Designing a nanobody against a putative pre-16S rRNA nuclease

The target is a putative bacterial pre-16S rRNA nuclease: MRILALDLGEKRIGLAISDETQTIARGLHVHIRRSLERDLEYLKGVVKAEEVELVVVGLPVNMDGTLGPKAQEAFAFQRQLNEELKVPVEVFDERLTTAEAERVLLEADLSRQKRKGLRDQLAAVLILQGYLDRRRRSTVS

The starting binder is a nanobody, numbered sequentially along its chain: EVQLVESGGGLVQAGESLRLSCAASGSTYAYLVMGWYRQPPGKQREGVAAILMDGSTDYAESVKGRFAISKANAKNTVYLQMNSLRPEDTAVYYCKVVTIKGAYWGQGTQVTVSS

The predicted pose of the binder on its target:
Amino acid sequence: MRILALDLGEKRIGLAISDETQTIARGLHVHIRRSLERDLEYLKGVVKAEEVELVVVGLPVNMDGTLGPKAQEAFAFQRQLNEELKVPVEVFDERLTTAEAERVLLEADLSRQKRKGLRDQLAAVLILQGYLDRRRRSTVS
Amino acid sequence: EVQLVESGGGLVQAGESLRLSCAASGSTYAYLVMGWYRQPPGKQREGVAAILMDGSTDYAESVKGRFAISKANAKNTVYLQMNSLRPEDTAVYYCKVVTIKGAYWGQGTQVTVSS
């Protein structure tokens, strides 16, 4: 079974999915938001189709560690998902993914259009990979 | 660590084609971008083509319509099909891959296009 990560935006939700060994994150899709109900219906379909056992929602914590309006929106969305999905829904602190994203974009050296496209896909991938890496470190035996 | 092995370079005449291959191995992270750069004699290295994880592509203007980048995900291999080659395409061609840990470069393969 797989782990799904969500990067919540105002107009879009970025999706990343793990492999079945839950080791490597890849980009899955960028969903254009409609309404809460339509977004939840879409995500239920993804959870079923990809055999997802866990969902991770990015938590946009301010760099000083405080929780702003966007972090509160992410918590609200996580609670709604947890009520609607039959799988656990967790949050993951995004503070380090911004610096990683900018480093990747610099190294990729793409045209402006392609750089924007990569940025849109990358946040969810970095959230999921950060989560998977942290889990692996915590389970070292 | 990440290792890149380029192949397919050589000497050809103008108007001919070559296909470069680059096999990537050793990463525990997804390849976010795979691509090709080249360094012409006496010039700085320049980007040629890139392919993103969603399959979308990015090309330098000088090669659009003549070169095509593709990948085989099962083999972690990126290809550069170079058609209608010109003497100015003469360069050392480098494979590059990007992961969340950084960029990695091949050792390069020589392409020489004679007039």

All structures and binding effects here are computed, and would need experiments to confirm them.

What happens when the binder changes S to K at position 27, D to E at position 58 and K to R at position 96? S27 in CDR1 has no steady contact, D58 in CDR2 hydrogen-bonds to target S111 and rests against K114, and K96 in CDR3 hydrogen-bonds to the backbone of target E107. Predicted affinity rises, and this design becomes the reference, the one that later changes are built on and compared with. K27 reaches target I24, E58 keeps its bonds while fitting closer to target S111, and R96 adds a salt bridge to target E107. The longer side chains probably reach their partners more easily, though no single change can take the credit.

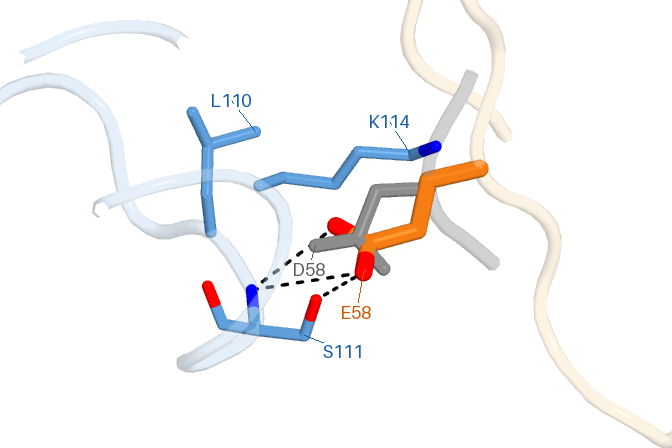
D to E at position 58 is shown with target L110, S111 and K114, with the old side chain gray, the new one orange and the target's residues blue. Dashes in these pictures mark polar contacts in a single prediction; the text goes by what most predictions agree on, which may be fewer bonds.

What does S to R at position 56 do? This CDR2 serine only grazes target K114. The design scores below the reference. R56 meets target G117 and hydrogen-bonds to its backbone, so the contacts do not explain the loss. A positive charge near target K114 may carry a cost.

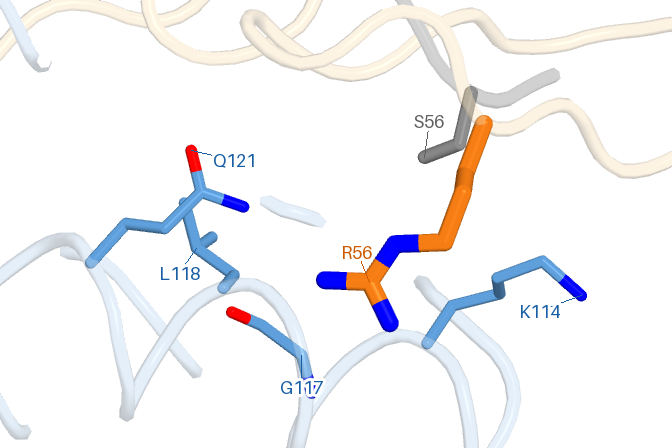
S to R at position 56 is shown with target K114, G117, L118 and Q121.

How about S to L at position 56 with E to D at position 58? S56 lies at the edge of target K114, while E58 sits against target S111 and K114. Predicted affinity falls. L56 leans on target K114, and D58 keeps the hydrogen bonds to target S111 but fits less closely. Either the shorter acid or the added bulk could be responsible.

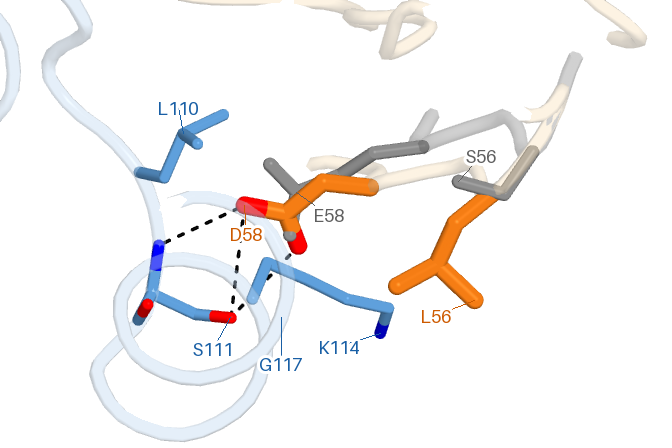
E to D at position 58 and S to L at position 56 appear beside target L110, S111, K114 and G117.

What if Y to H at position 29 accompanies S to R at position 56? Y29 in CDR1 lies against target Q129 and hydrogen-bonds to D133, while S56 skims target K114. This design scores far below the reference. R56 touches target K114 and G117, and H29 keeps target Q129 but loses the bond to D133. Since the arginine alone costs less, the histidine probably adds to the damage, perhaps because it lacks the reach of tyrosine's hydroxyl.

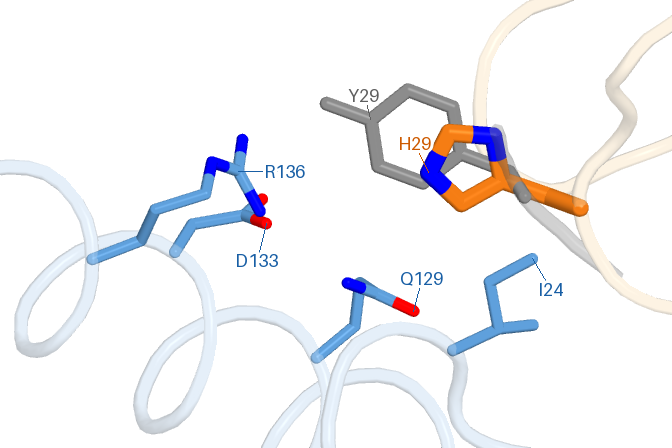
Y to H at position 29 is shown with target I24, Q129, D133 and R136.

How does the binder fare with K to L at position 27, A to L at position 50 and A to H at position 103? K27 contacts target I24, and A50 and A103 brush target L110 and E107, respectively. By the model, it is much less likely to bind. H103 hydrogen-bonds to the backbone of target V104, but both leucines make only faint contact, and binder E58 loses its bonds to target S111. That loss may outweigh the gains.

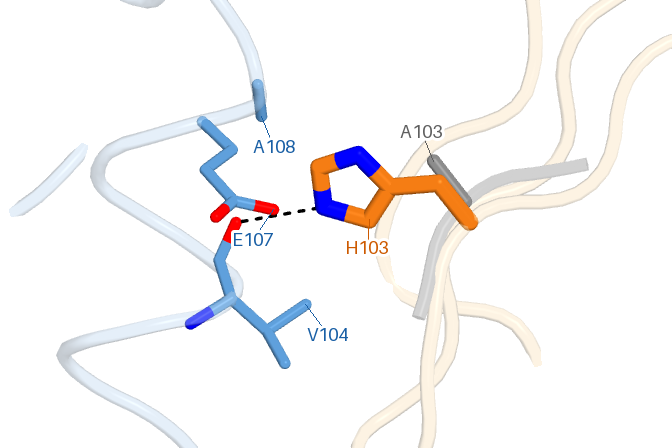
A to H at position 103 is shown with target V104, E107 and A108.

What follows from T to S at position 28, Y to K at position 29 and G to D at position 102? T28 lightly touches target I24, Y29 engages target Q129 and D133, and G102 grazes target R103. The combination is predicted to be very harmful. S28 settles against target I24 and D102 forms no salt bridge with target R103, while K29 gives up both of the tyrosine's partners. Losing Y29 is again a plausible cause, although it is not isolated here.

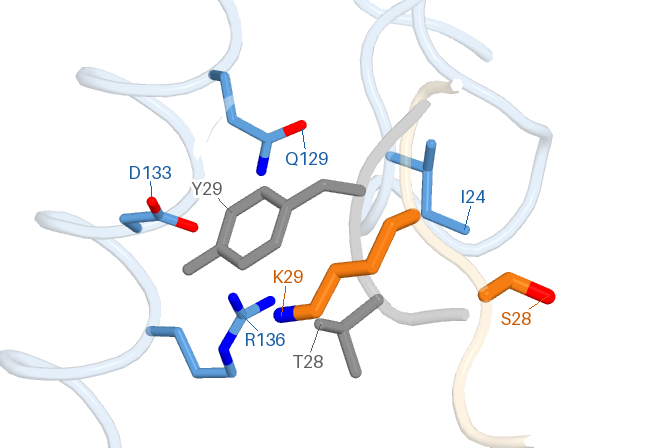
Y to K at position 29 and T to S at position 28 appear beside target I24, Q129, D133 and R136.

What comes of L to I at position 32? In the reference, this CDR1 leucine sits loosely near target V104, L118, L122 and V125. The change is predicted to be helpful and enters the reference. I32 fits against target V104, L118 and L122, although binder K27 loses its contact with target I24. The two side chains are the same size, so isoleucine's shape probably suits this hydrophobic patch better.

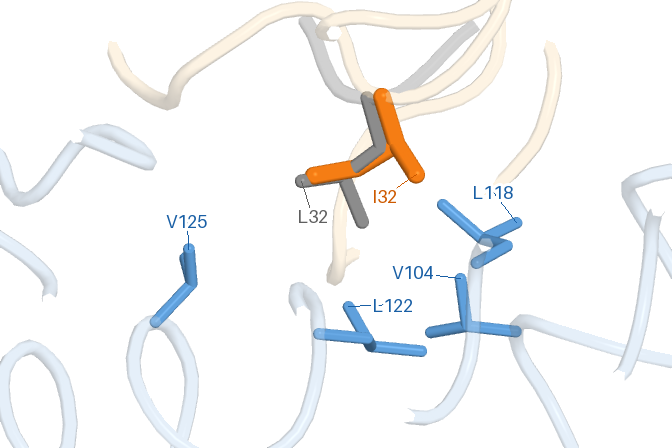
L to I at position 32 is shown with target V104, L118, L122 and V125.

What is the effect of D to Y at position 54, E to Q at position 58 and R to Y at position 96? D54 touches target Q121, E58 hydrogen-bonds to target S111, and R96 pairs with target E107. Predicted affinity falls steeply. The model cannot place this binder reliably, so its contacts are unknown. Removing the arginine's salt bridge while altering two other interface residues may be too disruptive.

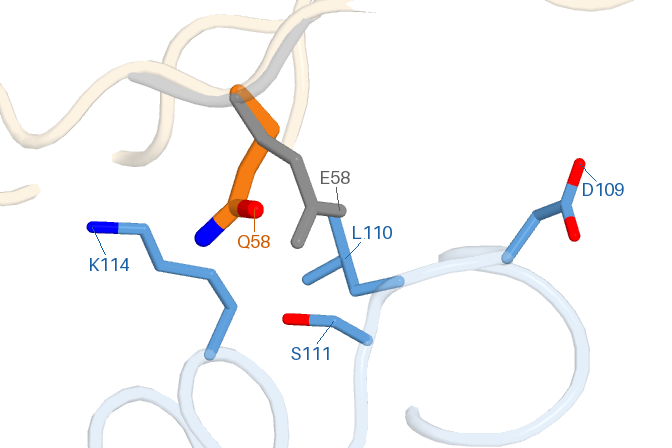
E to Q at position 58 is shown with target D109, L110, S111 and K114, with the variant laid onto the reference's pose.

What about I to V at position 32 with L to P at position 52? I32 contacts target V104, L118 and L122, and L52 in CDR2 rests on target L110. The design scores below the reference. V32 keeps only target V104. P52 touches target L110 and L118, but binder T57 loses its backbone hydrogen bond to target K114. Valine may be too short for the patch, and proline may distort the loop.

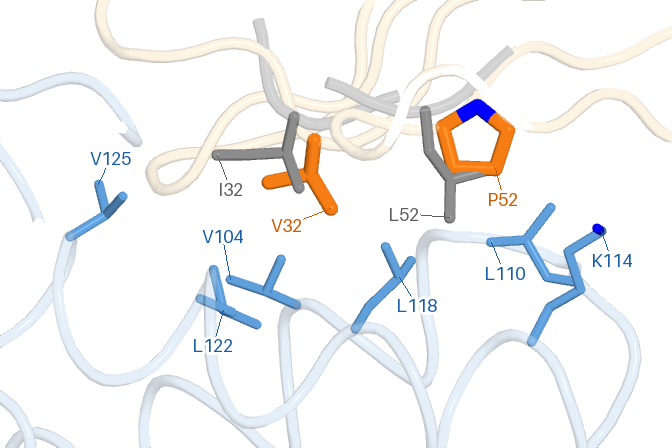
I to V at position 32 and L to P at position 52 appear beside target V104, L110, K114, L118, L122 and V125.

Where do T to M at position 28, A to F at position 30 and A to Y at position 103 lead? A30 sits against target R26, while T28 and A103 skim target I24 and E107, respectively. The result is a large fall in predicted affinity. M28 stays peripheral, Y103 meets target E107, and F30 spans target R26, L122 and V125. Meanwhile binder I32, M53 and T57 lose contacts with target L118, V125 and K114, respectively, suggesting that the added bulk displaces residues that already fit.

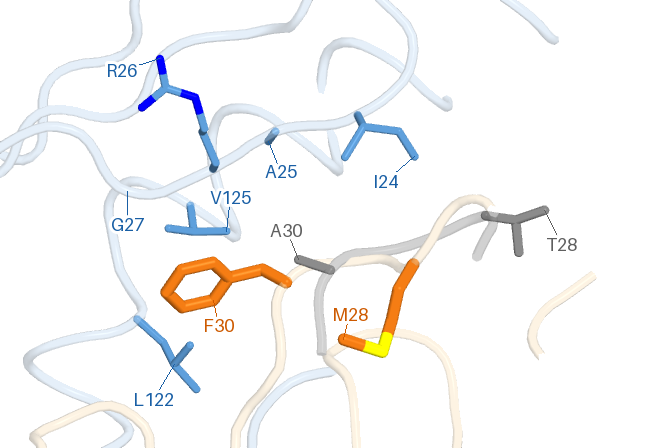
A to F at position 30 and T to M at position 28 appear beside target I24, A25, R26, G27, L122 and V125.

How does V to F at position 98 turn out? This CDR3 valine lies against target E107. The binder is far less likely to bind, by the model. F98 touches target V104, E107 and A108, but binder Y37 loses its hydrogen bond to target D109, and binder A30 and M53 lose target R26 and V125. The ring probably needs more room than the site offers and shifts the interface.

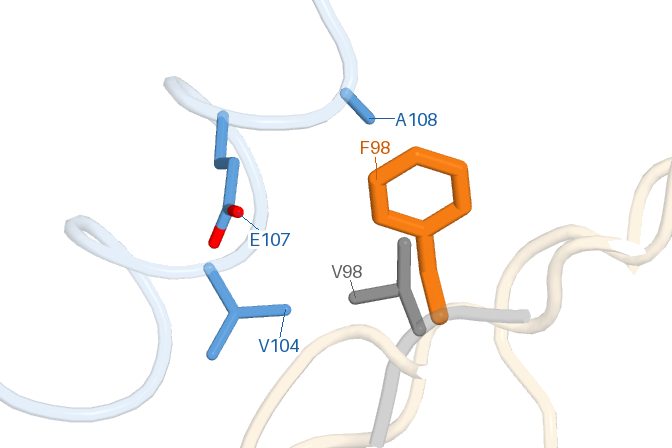
V to F at position 98 is shown with target V104, E107 and A108.

What happens with T to F at position 28 and S to V at position 56? T28 makes faint contact with target I24, as S56 does with target K114. The pair is predicted to be harmful. F28 gains nothing and V56 sits closer to target K114, so the contacts offer no clear explanation.

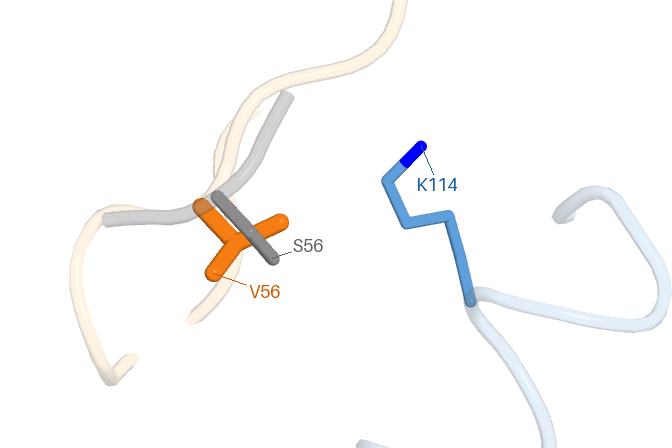
S to V at position 56 is shown with target K114.

What do D to L at position 54 and G to K at position 102 bring? D54 touches target Q121, and G102 has no steady contact in this reference. The design scores above the reference and replaces it. L54 extends across target G27, L28, H29 and Q121, and binder L52 and M53 pick up target L118 and L122, respectively. K102 finds no steady partner, though binder K101 gains a backbone hydrogen bond to target R103. Leucine's broader nonpolar contact is the likelier cause, but the two changes are not tested separately.

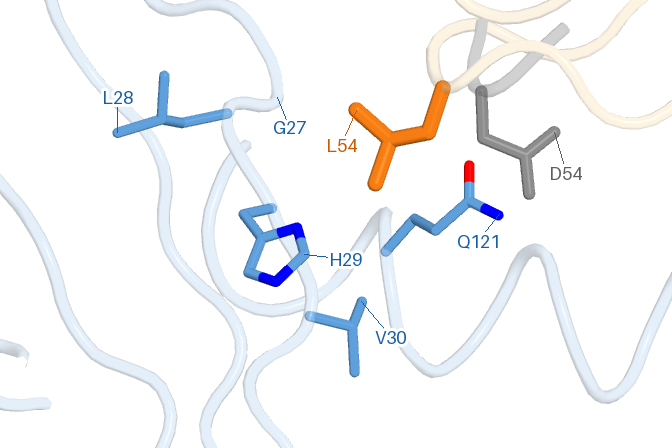
D to L at position 54 is shown with target G27, L28, H29, V30 and Q121.

What does L to P at position 52 do alone? L52 now contacts target L110 and L118. Predicted affinity falls. P52 has no steady contact, and the bond from binder T57 to target K114 disappears again. Both proline designs lose this bond, which suggests that the rigid ring alters the CDR2 backbone.

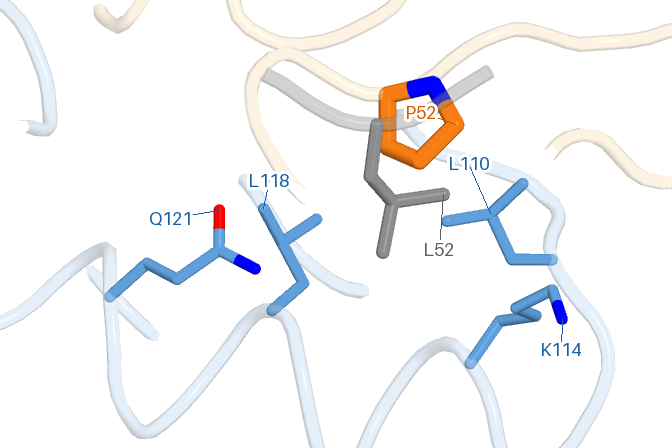
L to P at position 52 is shown with target L110, K114, L118 and Q121.

How does L to W at position 54 compare? L54 lies against target G27, L28, H29 and Q121. This design scores below the reference. W54 gains target L118 and a hydrogen bond to Q121 but leaves L28 and H29, and binder M53 loses target Q121 and L122. The large ring seems to fit less well and to unsettle its neighbor.

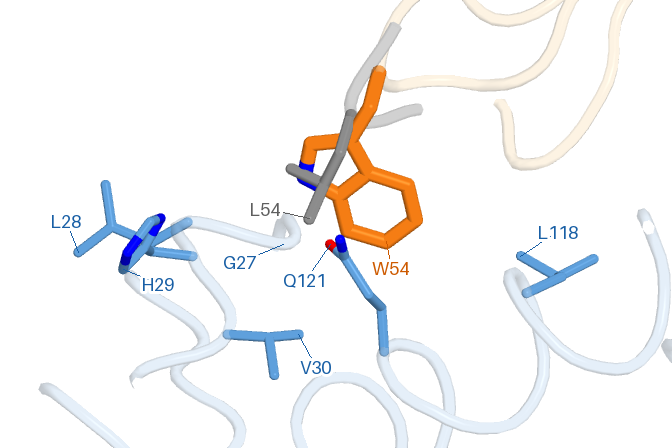
L to W at position 54 is shown with target G27, L28, H29, V30, L118 and Q121.

The best design carries K27, I32, L54, E58, R96 and K102. It scores far above the start, and its interface is predicted with confidence: EVQLVESGGGLVQAGESLRLSCAASGKTYAYIVMGWYRQPPGKQREGVAAILMLGSTEYAESVKGRFAISKANAKNTVYLQMNSLRPEDTAVYYCRVVTIKKAYWGQGTQVTVSS

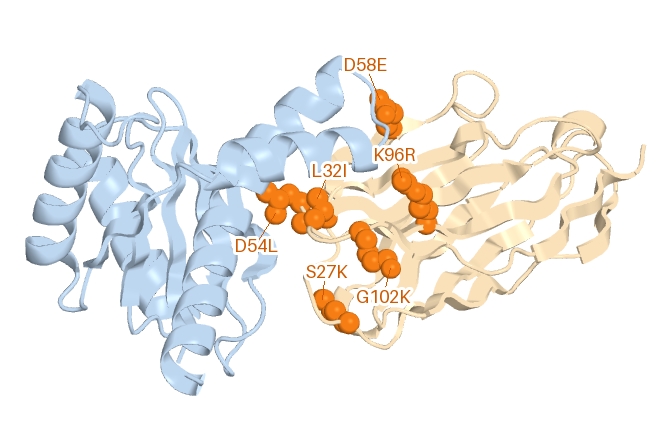
The final complex is shown with the target pale blue, the binder pale orange and the side chains that differ from the start as orange spheres.

Against this target, the predictions favor medium-sized hydrophobic side chains at the center of the interface. Binder I32, V33, L52 and M53 cover target V104, L110, L118, L122 and V125, and binder L54 extends the contact to the target strand from G27 to H29. Around them, the predictions favor polar groups with enough reach: binder E58 for target S111, binder R96 for target E107, and framework Y37 for target D109, along with the backbone bond from binder T57 to target K114. They also favor keeping binder Y29 and I100 against target Q129, and compact residues at binder positions 30, 56 and 98.

The predictions argue against proline at binder position 52, tryptophan at 54, arginine at 56 and especially phenylalanine at 98. The evidence against replacing binder Y29 or enlarging positions 28, 30 and 103 is less direct, since it comes from combined changes. Larger side chains often gain contacts here while predicted affinity falls, so each gain needs weighing against what the rest of the interface gives up.